# Mutating a minibinder against a NifU C-terminal domain-containing protein

Target sequence: MTEELRKIEAVLDEKVRPALRAHGGEIEIDRLEDGVLYVKLLGQCAGCPSADLTNETIVEAELVKALPELVRRAAVVQTVSDELWEQAKKLLREHHL

Starting binder sequence: MLREKLRELRRLVRALERIERAMERTRDPEERRILSESRYRIVQLIKRAIEEIQAELAAEAAQ

Computed backbone of the complex, before any changes:
């Protein structure tokens, strides 16, 4: 875990996770790329499009405020799990697709 | 059958990648809502497509 990710985790722990956990939710960092923090929302309302967008706005606001040199934007990703994503790519490669 | 399912999986993967790029570019709340709903749907279809492909491969191995 990089020093940058540790700083982001600390902000999430302090400013974001308490509110999410109060409603049965959780957040996990997917990646940090070119100033964009990609996150997965987990728990009771995970995958709900309206909740995902509301929480995305909150996460972005808190991280841009606390760590403007590292994070300029946040985005919620709704992908298959890493295991399923790799399975999809492997299946396509094995059949030359 | 299997070949068709694999091509559908490829189309879904490409569609998801396009949706994620569009989400990164747009700030309009209504467009983001529409894209977010499409993203959710595509992810569910990808999960189903993988399961169907794996089931078909297992059935062929059993023959």
């Amino acid at each position: 875990m990089t020093e940058e990710l540790r700083k982001i985790e600390a902000v999430l722990d302090e400013k974001v996770r308490p509110a999410l956990r109060a409603h049965g939710g959780e957040i996990e960092i997917d990646r940090l790329e070119d100033g964009v923090l990609y996150v997965k929302l987990l728990g009771q309302c995970a995958g709900c499009p309206s909740a995902d967008l509301t929480n995305e706005t909150i996460v972005e606001a808190e991280l841009v405020k606390a760590l403007p040199e590292l994070v300029r934007r946040a985005a919620v990703v709704q992908t298959v799990s890493d295991e399923l994503w790799e399975q999809a790519k492997k299946l396509l490669r094995e059949h030359h697709l | 059958m299997l070949r068709e399912k694999l091509r559908e999986l490829r189309r879904l993967v490409r569609a998801l990648e396009r949706i994620e790029r569009a989400m990164e570019r747009t700030r309009d709340p209504e467009e983001r809502r529409i894209l977010s709903e499409s993203r959710y749907r595509i992810v569910q279809l990808i999960k189903r497509a993988i399961e169907e492909i794996q089931a078909e491969l297992a059935a062929e191995a059993a023959q």

The target was a NIF system FeS cluster assembly NifU C-terminal domain-containing protein from Eubacteriales, possibly a single domain of it. The 63-residue binder laid two helices across a site comprising a largely hydrophobic helical face (target L84, W85, A88, L91 and L92), a strand and loop (target R73 to V80), and a patch around target P49.

All structures were computed, and every verdict on binding was a prediction drawn from a modeled interface, not a measurement. Each round mutated the reference, meaning the best design so far. Residues belong to the binder unless marked as the target's.

## Round 1: E24R+R39Q+Q54R

E24R+R39Q+Q54R was predicted to be advantageous and became the reference. In helix 2, R39 had hydrogen-bonded to the backbone of target V76; Q39 bonded to that of target Q78 and also met target V80. Position 24 lost its contacts with target Y38 and R73, while position 54 stayed peripheral. The binder shifted, separating R27 and R32 from the like charge of target R73 but breaking a salt bridge to target E60. Reduced repulsion may have helped, though no mutation could be credited alone.

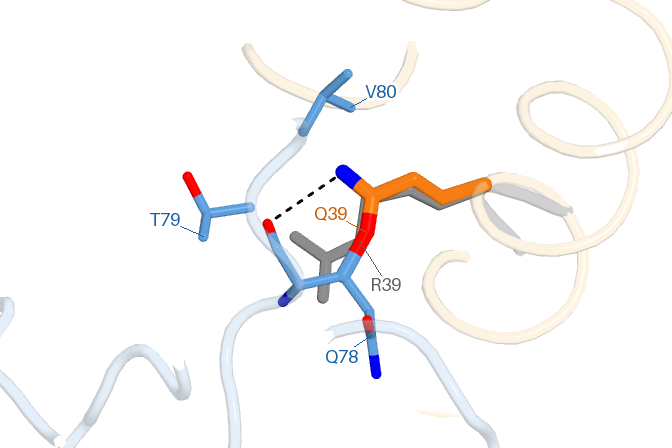
R39Q beside target Q78, T79 and V80, with the old binder laid onto the new pose (old side chain gray, new orange, target residues blue). The close-ups each come from a single predicted structure, whose polar contacts are dashed; the text follows the consensus of the predictions, so the two can differ.

## Round 2: M23L

M23L was predicted to be tolerated, leaving the reference unchanged. In helix 1, methionine had only grazed target R31 and Q78, and leucine made no lasting contact, so little seemed to be at stake.

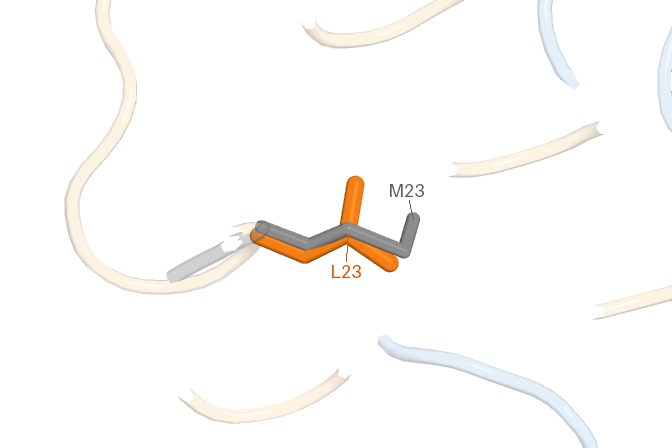
M23L, with the old binder laid onto the new pose and no target residue near enough to draw.

## Round 3: V13I+L16Y+E17F

The helix 1 combination V13I+L16Y+E17F was predicted to be damaging and was dropped. All three original residues had rested against target W85, and E17 had formed a salt bridge with target K89. The variant could not be placed reliably, so crowding of the tryptophan by three larger side chains remained a conjecture.

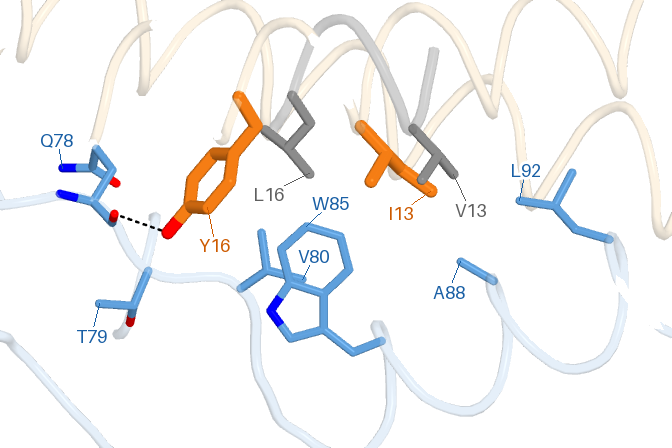
L16Y and V13I among target V80, W85, A88 and L92.

## Round 4: P29R+Y40H

P29R+Y40H, in helix 2, was predicted to be tolerated but was not kept. Where proline had hardly reached the target, R29 formed salt bridges with target E56 and E60, although it also approached the positive target R73. H40 retained the tyrosine's contact with target G47 but lost target C48 and P49. Gains and losses may have canceled.

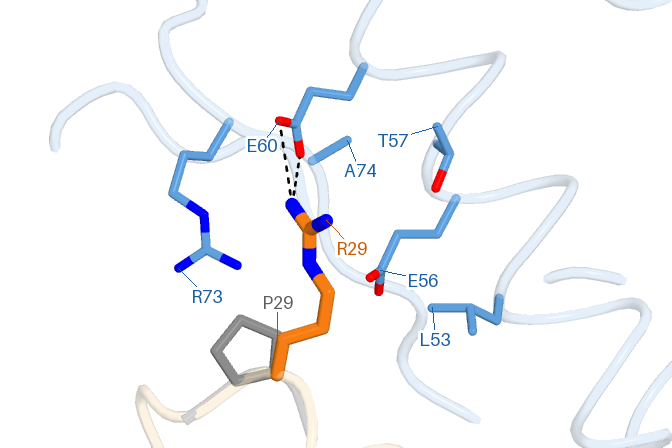
P29R near target L53, E56, E60 and R73, with the old binder laid onto the new pose.

## Round 5: L9H+E17T+E20A

The prediction for L9H+E17T+E20A was neutral, and the reference stood. H9 preserved the leucine's packing against target A88, L91 and L92 and added a hydrogen bond to the backbone of target A88. T17 gave up the salt bridge to target K89 and most contact with target W85, while position 20 remained marginal. The new bond may have offset those losses.

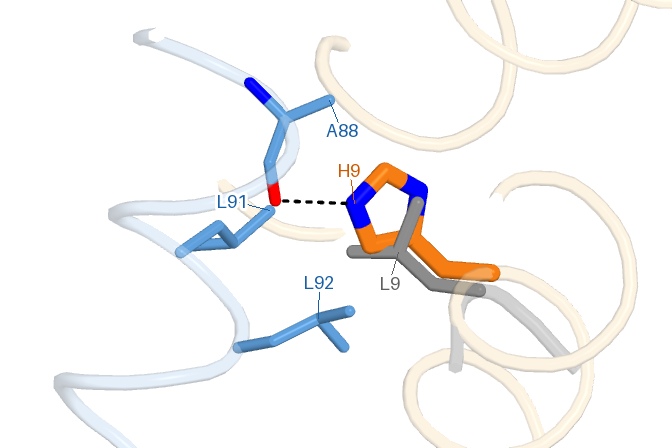
L9H against target A88, L91 and L92.

## Round 6: E37M

E37M was predicted to be tolerated and was not carried forward. The glutamate in helix 2 had lacked a steady partner, whereas methionine lay against target P49. This extra nonpolar contact brought no evident benefit.

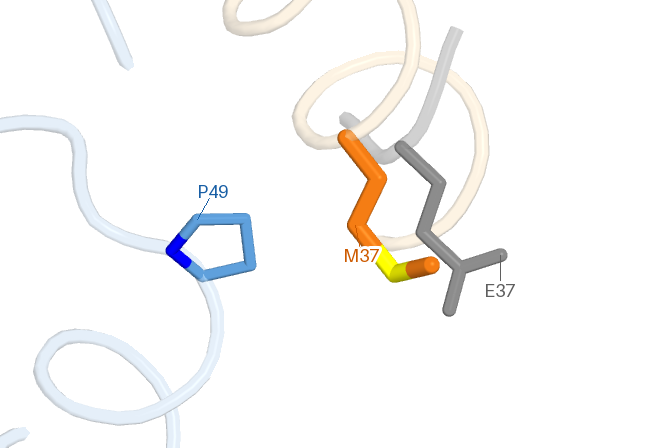
E37M beside target P49.

## Round 7: R27K+I46W

Predicted to be damaging, R27K+I46W was discarded. Loop residue R27 had made no stable contact, while I46 in helix 2 had packed against target L84. Tryptophan may have been too bulky there, but the variant's pose was uncertain and the two mutations were not separated.

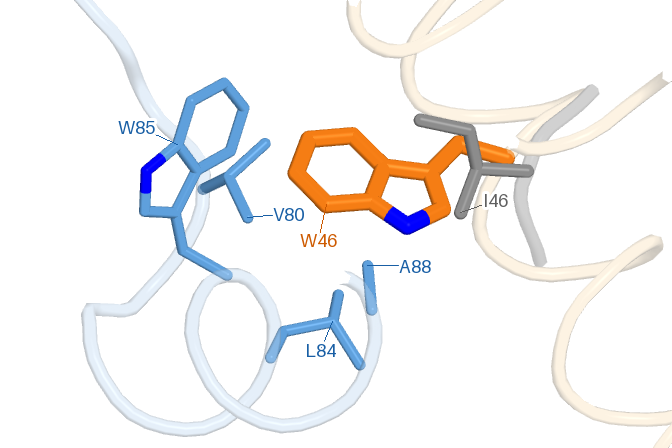
I46W with target V80, L84, W85 and A88.

## Round 8: E20K+M23L

E20K+M23L was predicted to be tolerated, with no change of reference. K20 replaced faint contacts with a salt bridge to target D82, and L23 again stayed clear of the target. Elsewhere, L9 and L16 lost some packing and E17 lost its pairing with target K89, possibly balancing the gain.

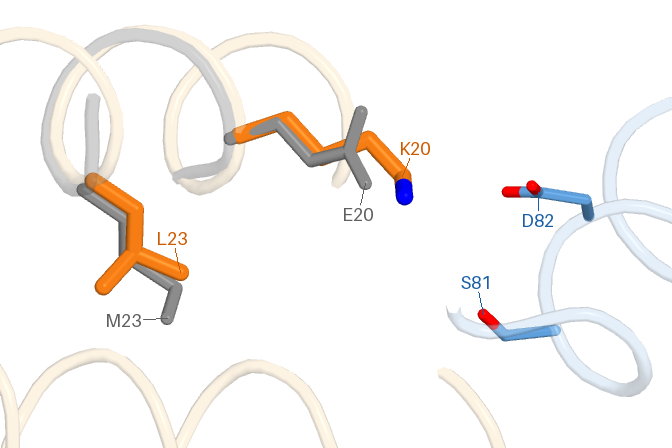
E20K and M23L with target S81 and D82, the old binder laid onto the new pose.

## Round 9: E17W+R33H+Y40I

A damaging effect was predicted for E17W+R33H+Y40I, which was set aside. It removed the charges that had paired E17 with target K89 and R33 with target E56, along with the ring that had covered target G47, C48 and P49. Without a dependable pose, the cause could not be narrowed further.

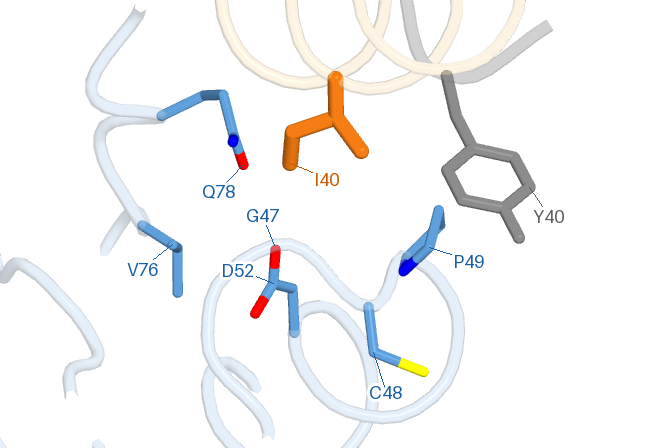
Y40I near target G47, C48, P49 and D52.

## Round 10: L6E+Y40E

L6E+Y40E was predicted to be strongly damaging and was rejected. L6, early in helix 1, had packed against target H95 and L97, and Y40 against the target's G47 to P49 loop. Burying carboxylates at either patch would probably be costly, although the model gave no trustworthy arrangement to confirm this.

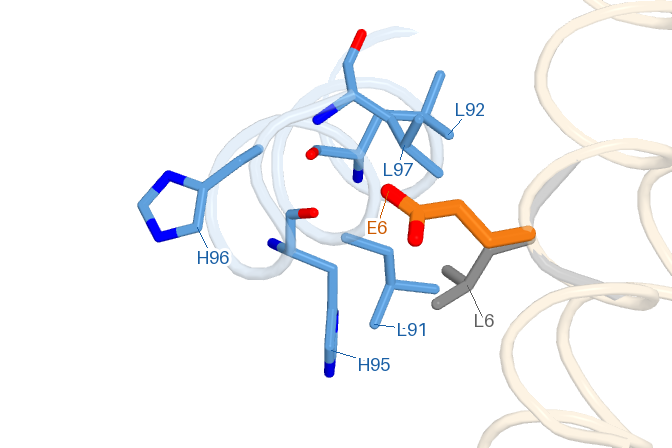
L6E near target L91, L92, H95 and L97, with the variant laid onto the earlier design's pose.

## Round 11: E17R+Q39K+I46Y

E17R+Q39K+I46Y was predicted to be damaging, so the reference held. The mutations reversed the charge that had faced target K89, replaced the glutamine bonded to the backbone of target Q78, and enlarged the residue next to target L84. Any of these could have contributed, as the variant's position on the target was unresolved.

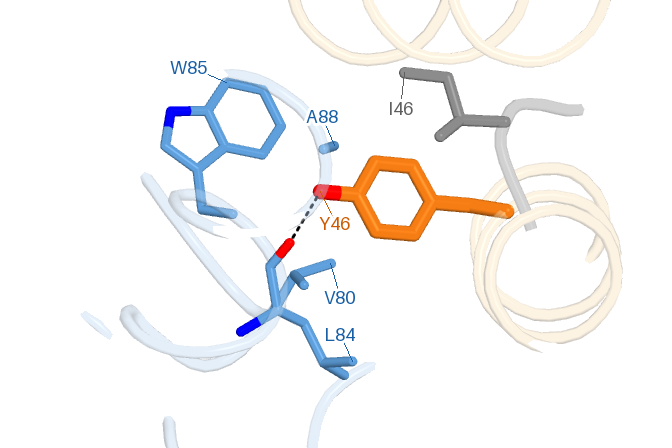
I46Y with target V80, L84, W85 and A88.

## Round 12: E20I

E20I was predicted to be advantageous and gave the new reference. The helix 1 glutamate had only brushed target V80 and W85, whereas isoleucine packed against target Q78. R24 also reached target V77, and Q39 bonded to the backbone of target T79, although the salt bridge to target K89 and some helix 2 packing disappeared. A branched nonpolar residue apparently suited this uncharged surface; alanine and lysine, each tried in combination, had brought no gain.

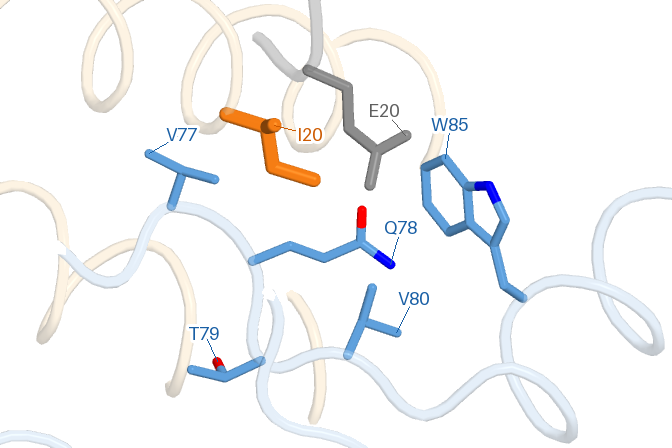
E20I beside target V77, Q78, V80 and W85.

## Round 13: L6H

On its own, L6H was predicted to be damaging and was not retained. Histidine kept the leucine's contact with target H95 and added target L97, but R3 lost its hydrogen bond to the backbone of target H95, and I20 left target Q78. Together with round 10, this suggested a preference for a nonpolar side chain at position 6.

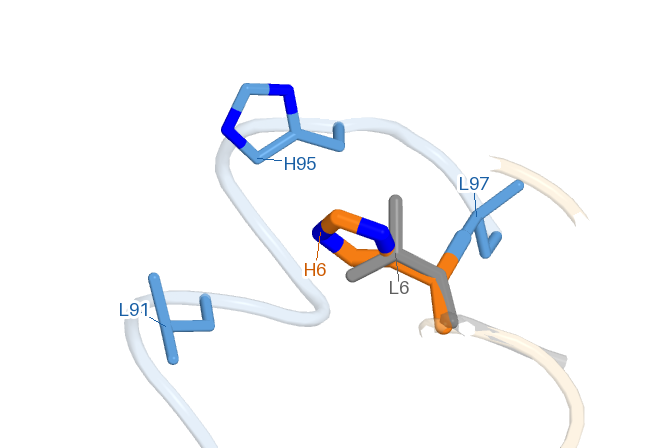
L6H with target L91, H95 and L97.

## Round 14: R3K

R3K was predicted to be tolerated, and the reference remained. Arginine had bonded to the backbone of target H95 and touched target L97, while lysine held neither contact. These interactions at the start of helix 1 therefore appeared dispensable.

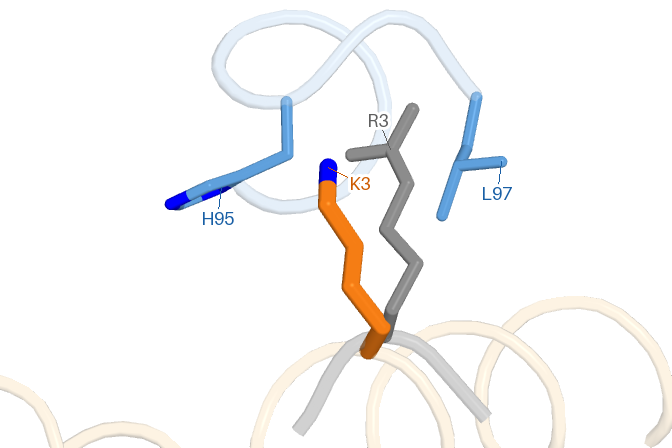
R3K near target H95 and L97.

## Round 15: T26S+Y40H

The pair T26S+Y40H was predicted to be advantageous and was adopted. Y40 had covered target G47, C48 and P49; H40 packed against target P49, D52 and T79 and hydrogen-bonded to that aspartate. In the loop, position 26 went from no steady contact to a glancing one with target R73. The histidine's bond, absent in round 4, offered a plausible explanation, but both the accompanying mutation and the reference differed between those rounds.

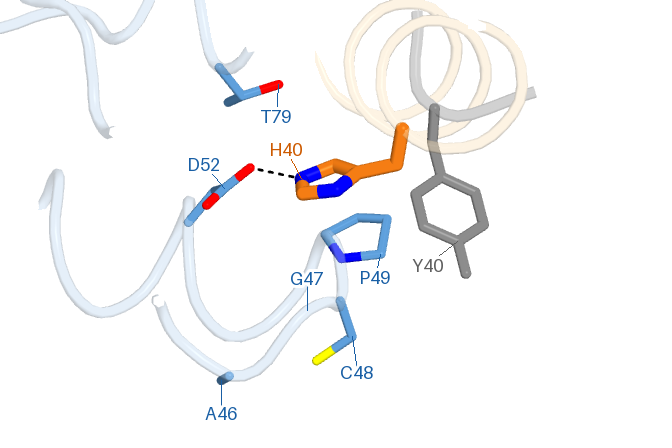
Y40H among target G47, C48, P49, D52 and T79.

## Round 16: M23L+S36M

M23L+S36M was predicted to be strongly advantageous and became the reference. In helix 2, the small S36 had scarcely reached target P49 and D52, whereas methionine packed against target D52 and V76. Position 23 contacted target V77 both before and after. Filling space at position 36 was the likelier cause, since M23L alone had been neutral, albeit in an earlier reference.

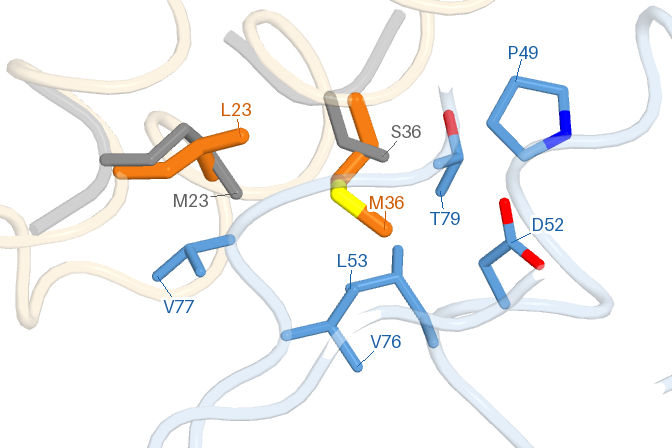
S36M and M23L with target P49, D52, V76 and V77.

## Round 17: R32D+E37Q+I46Y

R32D+E37Q+I46Y was predicted to be severely damaging and was dropped. R32 had formed a salt bridge with target E56 and a hydrogen bond to the backbone of target V76; D32 lost both and faced the glutamate with a like charge. Q37 kept the contact with target P49. Y46 extended beyond target L84 to target V80, W85 and A88 and added hydrogen bonds to the target backbone, yet Q39 and V43 lost their hold on target V80. Repulsion, crowding or both may have outweighed the added contacts.

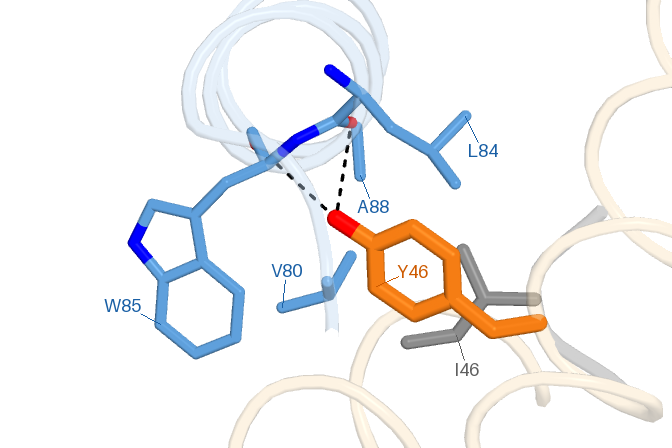
I46Y amid target V80, L84, W85 and A88.

## Round 18: L9Y

The prediction for L9Y was strongly damaging, and leucine was retained. Like histidine in round 5, tyrosine kept the packing against target A88, L91 and L92 and bonded to the backbone of target A88. However, I20, Q39 and I46 lost interactions with target Q78, V80 and L84, respectively. The larger ring may have displaced the binder further than histidine did.

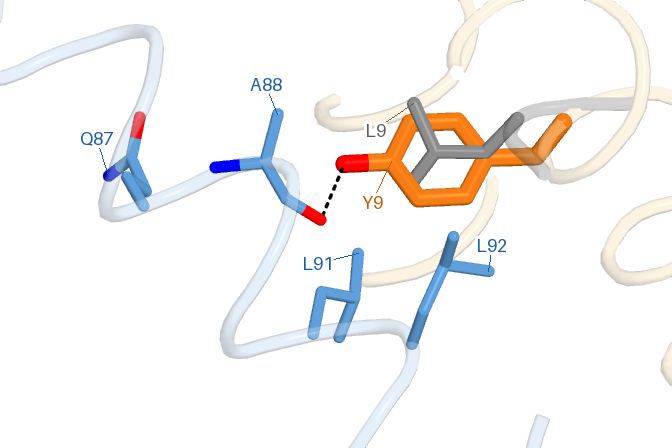
L9Y against target Q87, A88, L91 and L92.

## The final design: E20I+M23L+E24R+T26S+S36M+R39Q+Y40H+Q54R

The round 16 design was the best overall. Its mutations together were predicted to be highly advantageous relative to the start, and its interface was modeled with confidence.

Final binder sequence: MLREKLRELRRLVRALERIIRALRRSRDPEERRILMESQHRIVQLIKRAIEEIRAELAAEAAQ

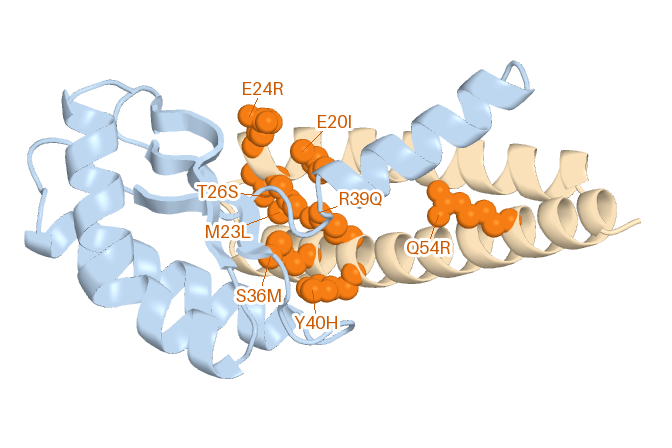
The final complex, with the target pale blue, the binder pale orange and side chains that differ from the start as orange spheres.

## What the predictions favored

Along the target's L84 to L97 stretch, the predictions favored a mostly aliphatic binder surface: L6, L9, V13 and L16 from helix 1, with I46, I50 and I53 from helix 2. The target's V76 to V80 segment suited nonpolar packing from I20, L23, M36 and V43, plus backbone hydrogen bonds from R32 and Q39. Nearby, the preferred design offered target D52 a hydrogen-bonding ring, H40, and target E56 a positive charge, R32. The clearest gains came with hydrophobic residues at positions that had hardly reached the target, shown in isolation for E20I and inferred for S36M.

The predictions argued against polar residues at position 6 and tyrosine at position 9. On evidence from combined mutations only, they also disfavored large aromatics at position 46, extra bulk around target W85, and acidic residues at positions 32 and 40. New salt bridges or hydrogen bonds often brought no predicted benefit when existing packing was lost alongside them.